The target is the probable cyclic pyranopterin monophosphate synthase from Aeropyrum pernix.

Target sequence: MSGAGMVDITAKEPVRREAVASGFISLKRETVKAIREGRVEKGDVISVASVAAVLAVKETPRLIPLTHPIPIEKVEPEVRVRDDGVEVRVRVATTAKTGVEMEALAGVTAALLTVWDMVKSLEKDETGNYPDTVITGVKVEVKRKG

Starting minibinder sequence: MRVKFGKGGVTFDFDELSDNQKIGLIHILYYAISQILRNNGEATEEELEELKKEKDEIIKEIKESQ

Co-folded model of the target and the binder:
């Protein structure tokens, strides 16, 4: 604890909390084709990214300082391959004293970075950079209390 | 705001996030990208330390703009 402090929530009542976050990673057409055809050397992109989302949701307090540890009760990742990249949505739900939008965002971010890591050999140019690979549209779509 | 941690990192666009959400995700980005680059042999330890400094500077700038 750095003196910034976690917000005091001791007086709050636990209620149902839900959040949905989403994001997108732009990829080259040949990379998308490789994903669809199951030709990515490191494994099945959709399955691995989905697992990465679940793990990151549950590990959020270890990764983001000052978040409250919350028992997570539902994590629903959705990984969809589009013509120009991969779209990820993550729904998180629990009964808690604080919202779960950061957990949903963590899941989305981890999934998109996992996609990048799995396909980066196909995306890398001759200078060692990724000019066609951009993570965009990362946002909270839904935040519900009650 | 667009962020690319060091040479060989992926570009990340934070345009639709609040400042607190940006700060939270920058911690995740730094950790994950550093691990990926280290595991793949794509960055030296000196380059990884520069990523840590870059992360700290970005977070500081976001906090100071609030």
């Amino acid at each position: 604890m750095s003196g910034a402090g976690m917000v005091d929530i001791t007086a709050k009542e636990p209620v149902r909390r839900e959040a949905v976050a989403s994001g997108f990673i732009s990829l080259k057409r040949e990379t998308v084709k490789a994903i669809r055809e199951g030709r990515v050397e490191k494994g099945d992109v959709i399955s691995v990214a989905s697992v990465a989302a679940v793990l990151a949701v549950k590990e959020t307090p270890r990764l983001i300082p000052l978040t409250h540890p919350i028992p997570i009760e539902k994590v629903e990742p959705e990984v969809r391959v589009r013509d120009d990249g991969v779209e990820v949505r993550v729904r998180v739900a629990t009964t808690a004293k604080t919202g779960v939008e950061m957990e949903a965002l963590a899941g989305v971010t981890a999934a998109l970075l996992t996609v990048w890591d799995m396909v980066k050999s196909l995306e890398k140019d001759e200078t060692g950079n990724y000019p066609d690979t951009v993570i965009t549209g990362v946002k909270v779509e839904v935040k519900r209390k009650g | 705001m667009r962020v690319k941690f060091g040479k060989g990192g992926v570009t990340f666009d934070f345009d639709e996030l609040s400042d607190n959400q940006k700060i939270g995700l920058i911690h995740i980005l730094y950790y994950a990208i550093s691990q990926i680059l280290r595991n793949n042999g794509e960055a030296t330890e000196e380059e990884l330390e520069e990523l840590k400094k870059e992360k700290d500077e970005i977070i500081k700038e976001i906090k100071e703009s609030q």

Every structure and every change in binding described here is a computed prediction, not a measurement.

Model output for S34M with K63E: essentially unaltered binding to the target. Binder position 34 lies in the first helix and position 63 in the second, and neither keeps in contact with the target before or after substitution. That probably explains why even a charge reversal matters so little. The starting design remains the parent sequence, the one from which the next mutant is made.

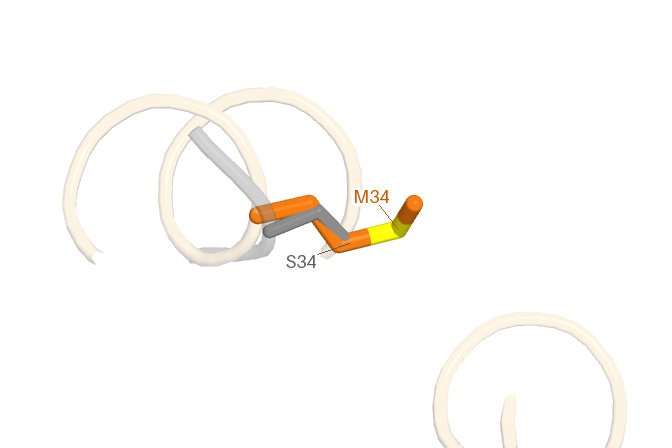
S34M, with no target residue near enough to draw; close-ups show the old side chain in gray, the new one in orange and target residues in blue. The close-ups each come from a single predicted structure, whose polar contacts are dashed; the discussion ignores those that don't recur across predictions.

Introduce K7T and what you get is no real shift in predicted binding. In this binder loop, lysine only grazes target N129, and threonine only grazes target T127 and N129. Neither side chain seems to contribute much, and the substitution is not kept.

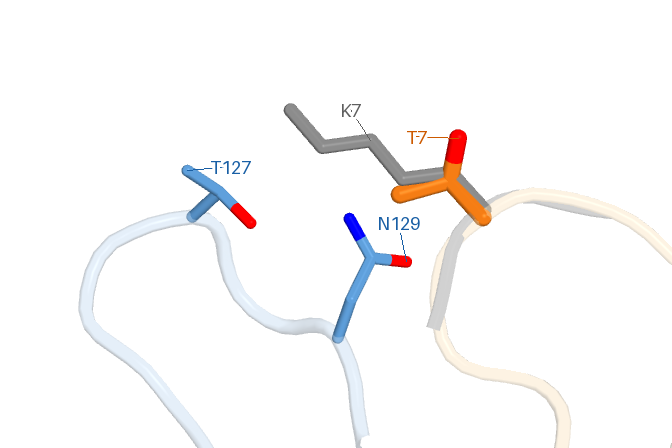
K7T beside target T127 and N129.

V10D with H27Y is predicted to make a far looser binder than the parent sequence. Binder loop residue V10 rests against target W116, T133 and I135, while H27, in the first helix, lies against target P65. The mutant cannot be placed reliably, so its contacts are unknown. Burying a carboxylate among nonpolar groups is costly, which makes D10 a suspect, but the two substitutions are not separated here. Both are dropped.

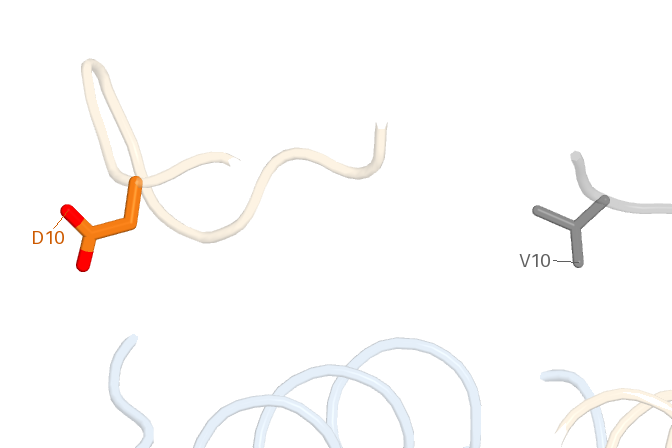
V10D, with the parent binder overlaid on the mutant pose and no target residue near enough to draw.

Model output for L25K: severely impaired binding to the target. From the binder's first helix, L25 meets target M102 and L105. With lysine there, no dependable bound arrangement emerges. The likely reason is that this hydrophobic patch cannot repay a charged group for the water it gives up. Leucine stays.

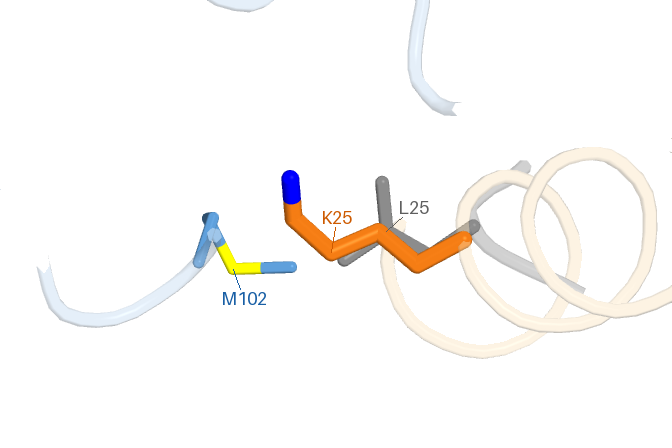
L25K and target M102, with the parent binder overlaid on the mutant pose.

Introduce F12Y with I28K and what you get is a steep decline in predicted binding. Binder F12, on the second strand, touches target I135, and binder I28, in the first helix, nestles among target L63, I64 and A106. The mutant's position is too uncertain to assign contacts. A lysine in nonpolar surroundings is again a plausible cause, although the tyrosine hydroxyl may also contribute. Neither is kept.

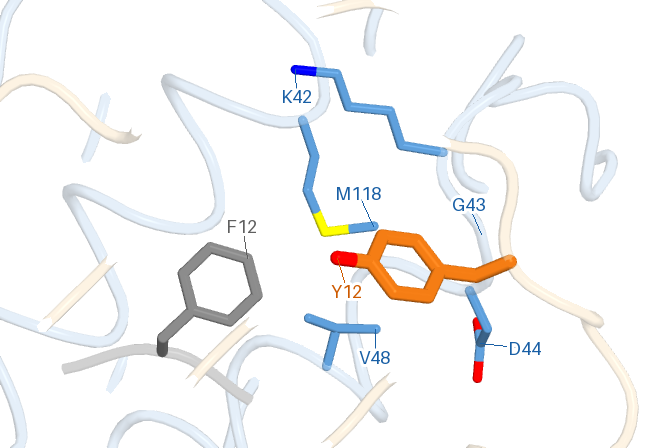
F12Y with target K42, G43, D44, V48 and M118, the parent binder overlaid on the mutant pose.

A32M with S65E is predicted to make a tighter binder than the parent sequence. In the first helix, the small A32 scarcely reaches target L113, whereas methionine settles against both A110 and L113 of the target. Binder position 65, in the second helix, has no lasting contact as serine or glutamate. The contacts suggest that a longer, flexible side chain fills spare hydrophobic space, but the result belongs to the pair. Both enter the parent sequence.

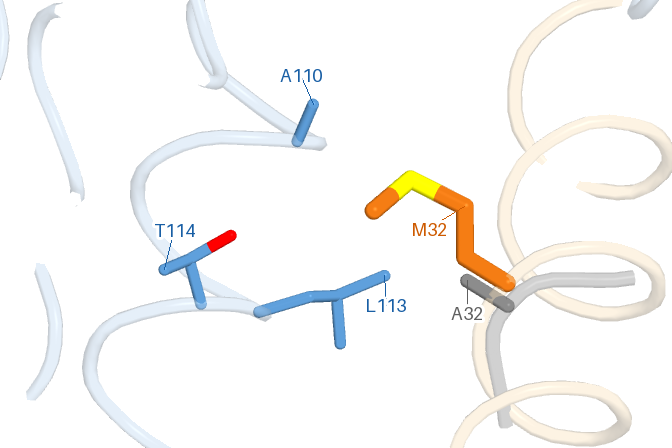
A32M with target A110, L113 and T114.

Model output for H27Y with M32A: impaired binding to the target. Tyrosine at binder position 27 lies against target P65, just as histidine does. Alanine at 32 gives up target A110 and only brushes L113. This fits the idea that the methionine's packing matters, though a cost from tyrosine cannot be excluded. The parent sequence is unchanged.

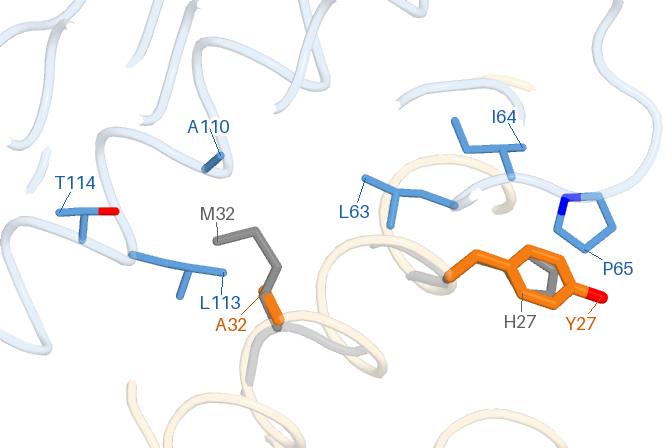
H27Y and M32A with target L63, I64, P65, A110, L113 and T114.

Introduce T11L with E16D and what you get is a decline in modelled binding. At binder loop position 11, leucine preserves both the contact with target V134 and the backbone hydrogen bond to target I135. In the loop after the second strand, E16 forms a salt bridge with target K139, while D16 makes no lasting contact. Aspartate has the same charge but is one methylene shorter, so lost reach is a reasonable explanation. Packing also shifts elsewhere, and neither substitution is tested alone. Both are discarded.

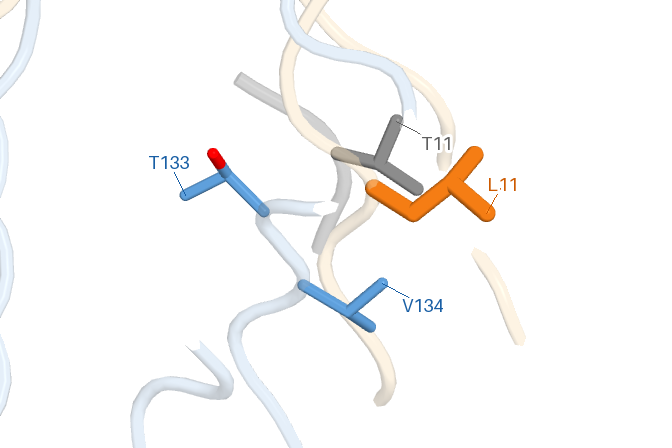
T11L beside target T133 and V134.

D13I with Q21E is expected to leave the binder neither tighter nor looser than the parent sequence. On the second strand, isoleucine keeps aspartate's backbone hydrogen bond to target I135 and its contact with T136, and adds target V134. In the first helix, glutamate retains glutamine's contacts with target M102 and L105 but brings a negative charge near target E101. The salt bridge from binder E16 to target K139 also disappears. A packing gain and an electrostatic cost may be cancelling, and the pair is not adopted.

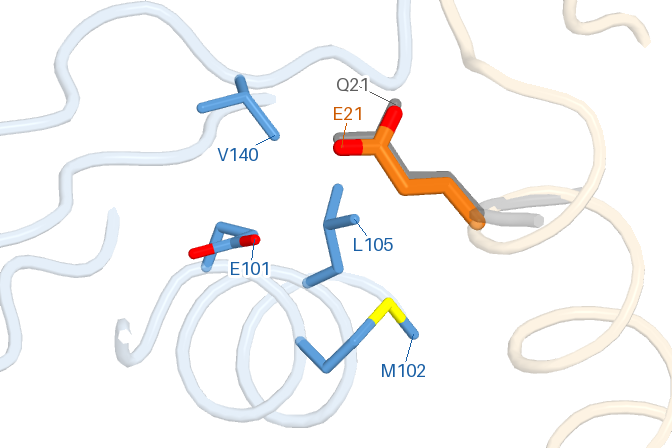
Q21E with target E101, M102, L105 and V140.

Model output for G8N: slightly improved binding to the target. Glycine in this binder loop offers only a backbone hydrogen bond to target N129. Asparagine also bonds to N129, and in addition rests against target G128 and hydrogen-bonds to its backbone. A small amide seems to suit the polar groups of this target loop. N8 joins the parent sequence.

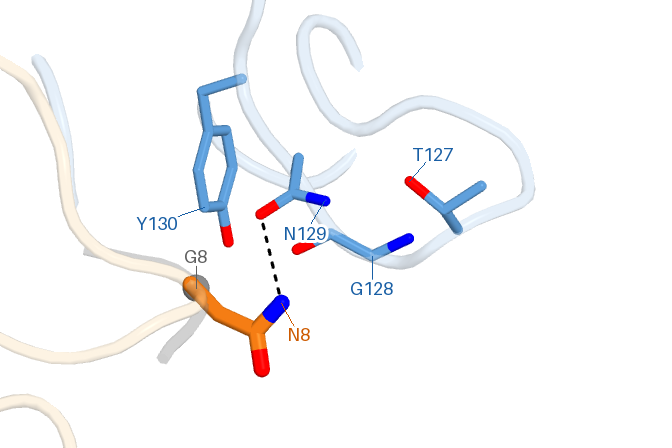
G8N with target T127, G128, N129 and Y130.

Introduce N8G with M32A and what you get is a large decline in predicted binding. Binder G8 loses the asparagine's hydrogen bonds and merely skims target N129, Y130 and P131, while A32 again falls short of target A110. Nearby, binder V10 loses its contacts with target W116 and T133. Weakening the loop and the helix together may account for the size of the drop. E65 is still present, so it does not sustain the earlier gains by itself. N8 and M32 stay.

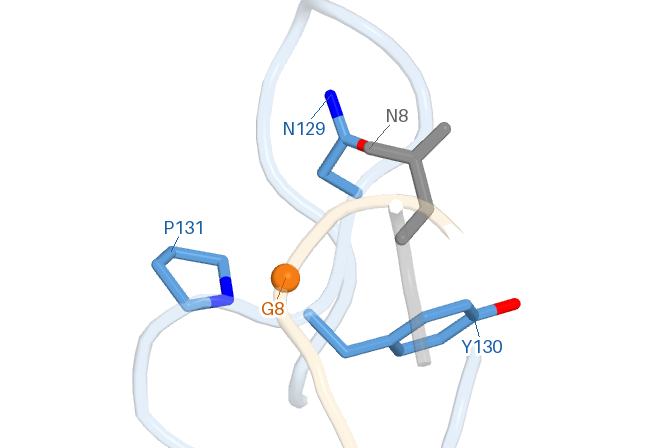
N8G with target N129, Y130 and P131, the parent binder overlaid on the mutant pose.

F12M with D13I is predicted to give a tighter binder than the parent sequence. On the second strand, methionine keeps phenylalanine's contact with target I135 but loses the one with L113. Isoleucine again adds target V134 while preserving the backbone hydrogen bond, and binder F14 now reaches target V138. Beta-branched side chains generally suit strands, and this time I13 comes without a new charge near target E101, which may explain the contrast with its earlier pairing. Both substitutions are carried forward.

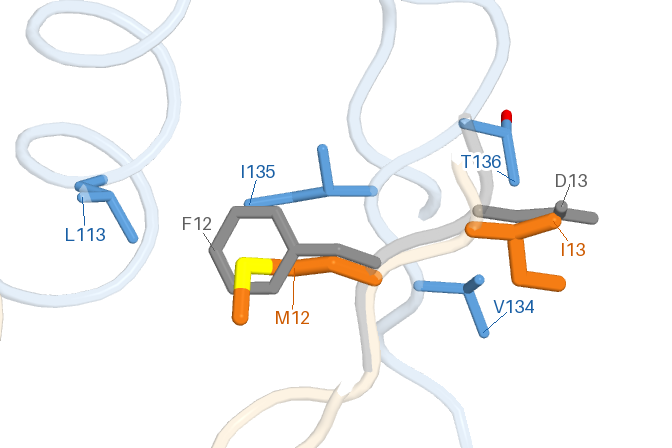
D13I and F12M with target L113, V134, I135 and T136.

Model output for M12F with Y30E: binding to the target is about unaltered. Phenylalanine at binder position 12 keeps target I135 and regains L113. Binder position 30, in the first helix, makes no persistent contact with either side chain. Unless the two effects offset each other, position 12 accepts both hydrophobic residues, which hints that the preceding gain owes more to I13. The parent sequence stands.

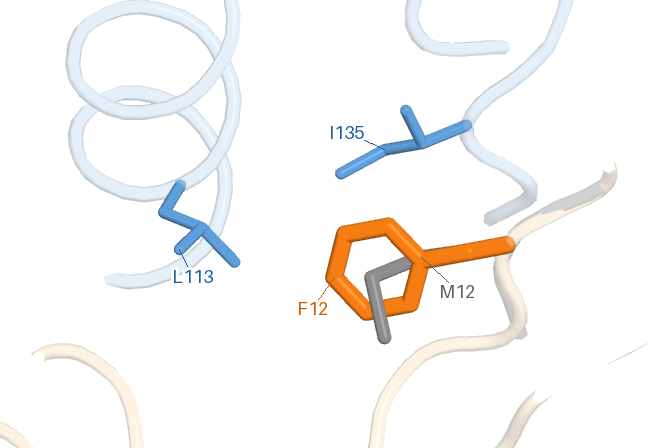
M12F with target L113 and I135.

Introduce G9E and what you get is a sharp decline in computed binding. Glycine in this binder loop has only a glancing contact with target Y130, and glutamate gains a backbone hydrogen bond to target N129. Its neighbours, however, rearrange: binder N8 loses its hydrogen bond to N129, binder V10 leaves target T133 and I135, and both now lean on target Y130. Glycine probably permits a loop shape that positions these neighbours, so a residue can matter while hardly touching the target. G9 is retained.

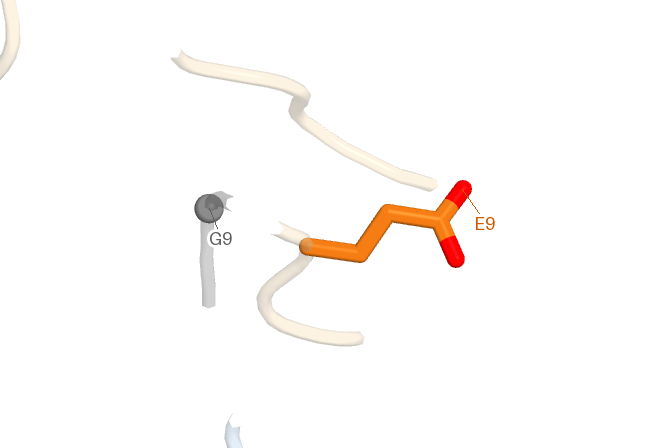
G9E, with no target residue near enough to draw.

The best design is therefore the parent sequence carrying G8N, F12M, D13I, A32M and S65E. It is predicted to bind far better than the starting design, and its interface is modelled with confidence.

Final sequence: MRVKFGKNGVTMIFDELSDNQKIGLIHILYYMISQILRNNGEATEEELEELKKEKDEIIKEIKEEQ

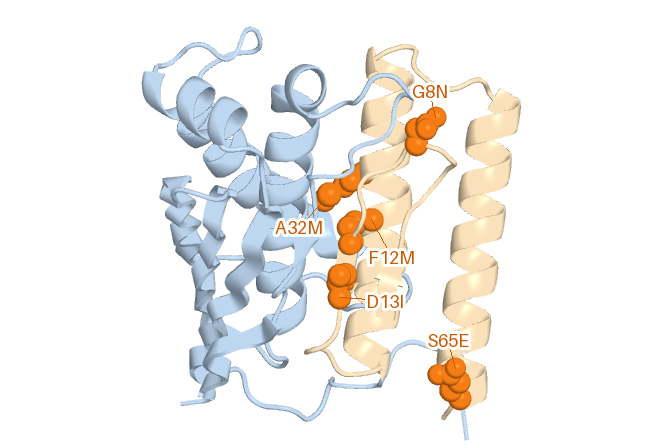
The whole final complex, with the target in pale blue, the binder in pale orange and side chains that differ from the start as orange spheres.

Against this target, the predictions favor a binder helix with a hydrophobic face. Binder L25, I28, L29, M32, I33 and I36 cover the target surface around L63, I64, A106, T109, A110, L113 and W116, and designs with methionine at 32 fare better than those with alanine. Alongside the helix, they favor a strand paired through its backbone with target I135, with methionine or phenylalanine at binder position 12 and probably isoleucine at 13. The binder loop leading into it does best with a hydrogen-bonding asparagine at 8, glycine at 9 and nonpolar valine at 10. Polar contacts complete the interface: binder E16, N40 and E42 meet target K139, D117 and K120, respectively.

The predictions argue most directly against lysine at binder position 25 and glutamate at 9. With less certainty, because the evidence comes from paired substitutions, they also disfavor charges at binder positions 10 and 28, a shorter acid at 16, and a negative charge beside target E101.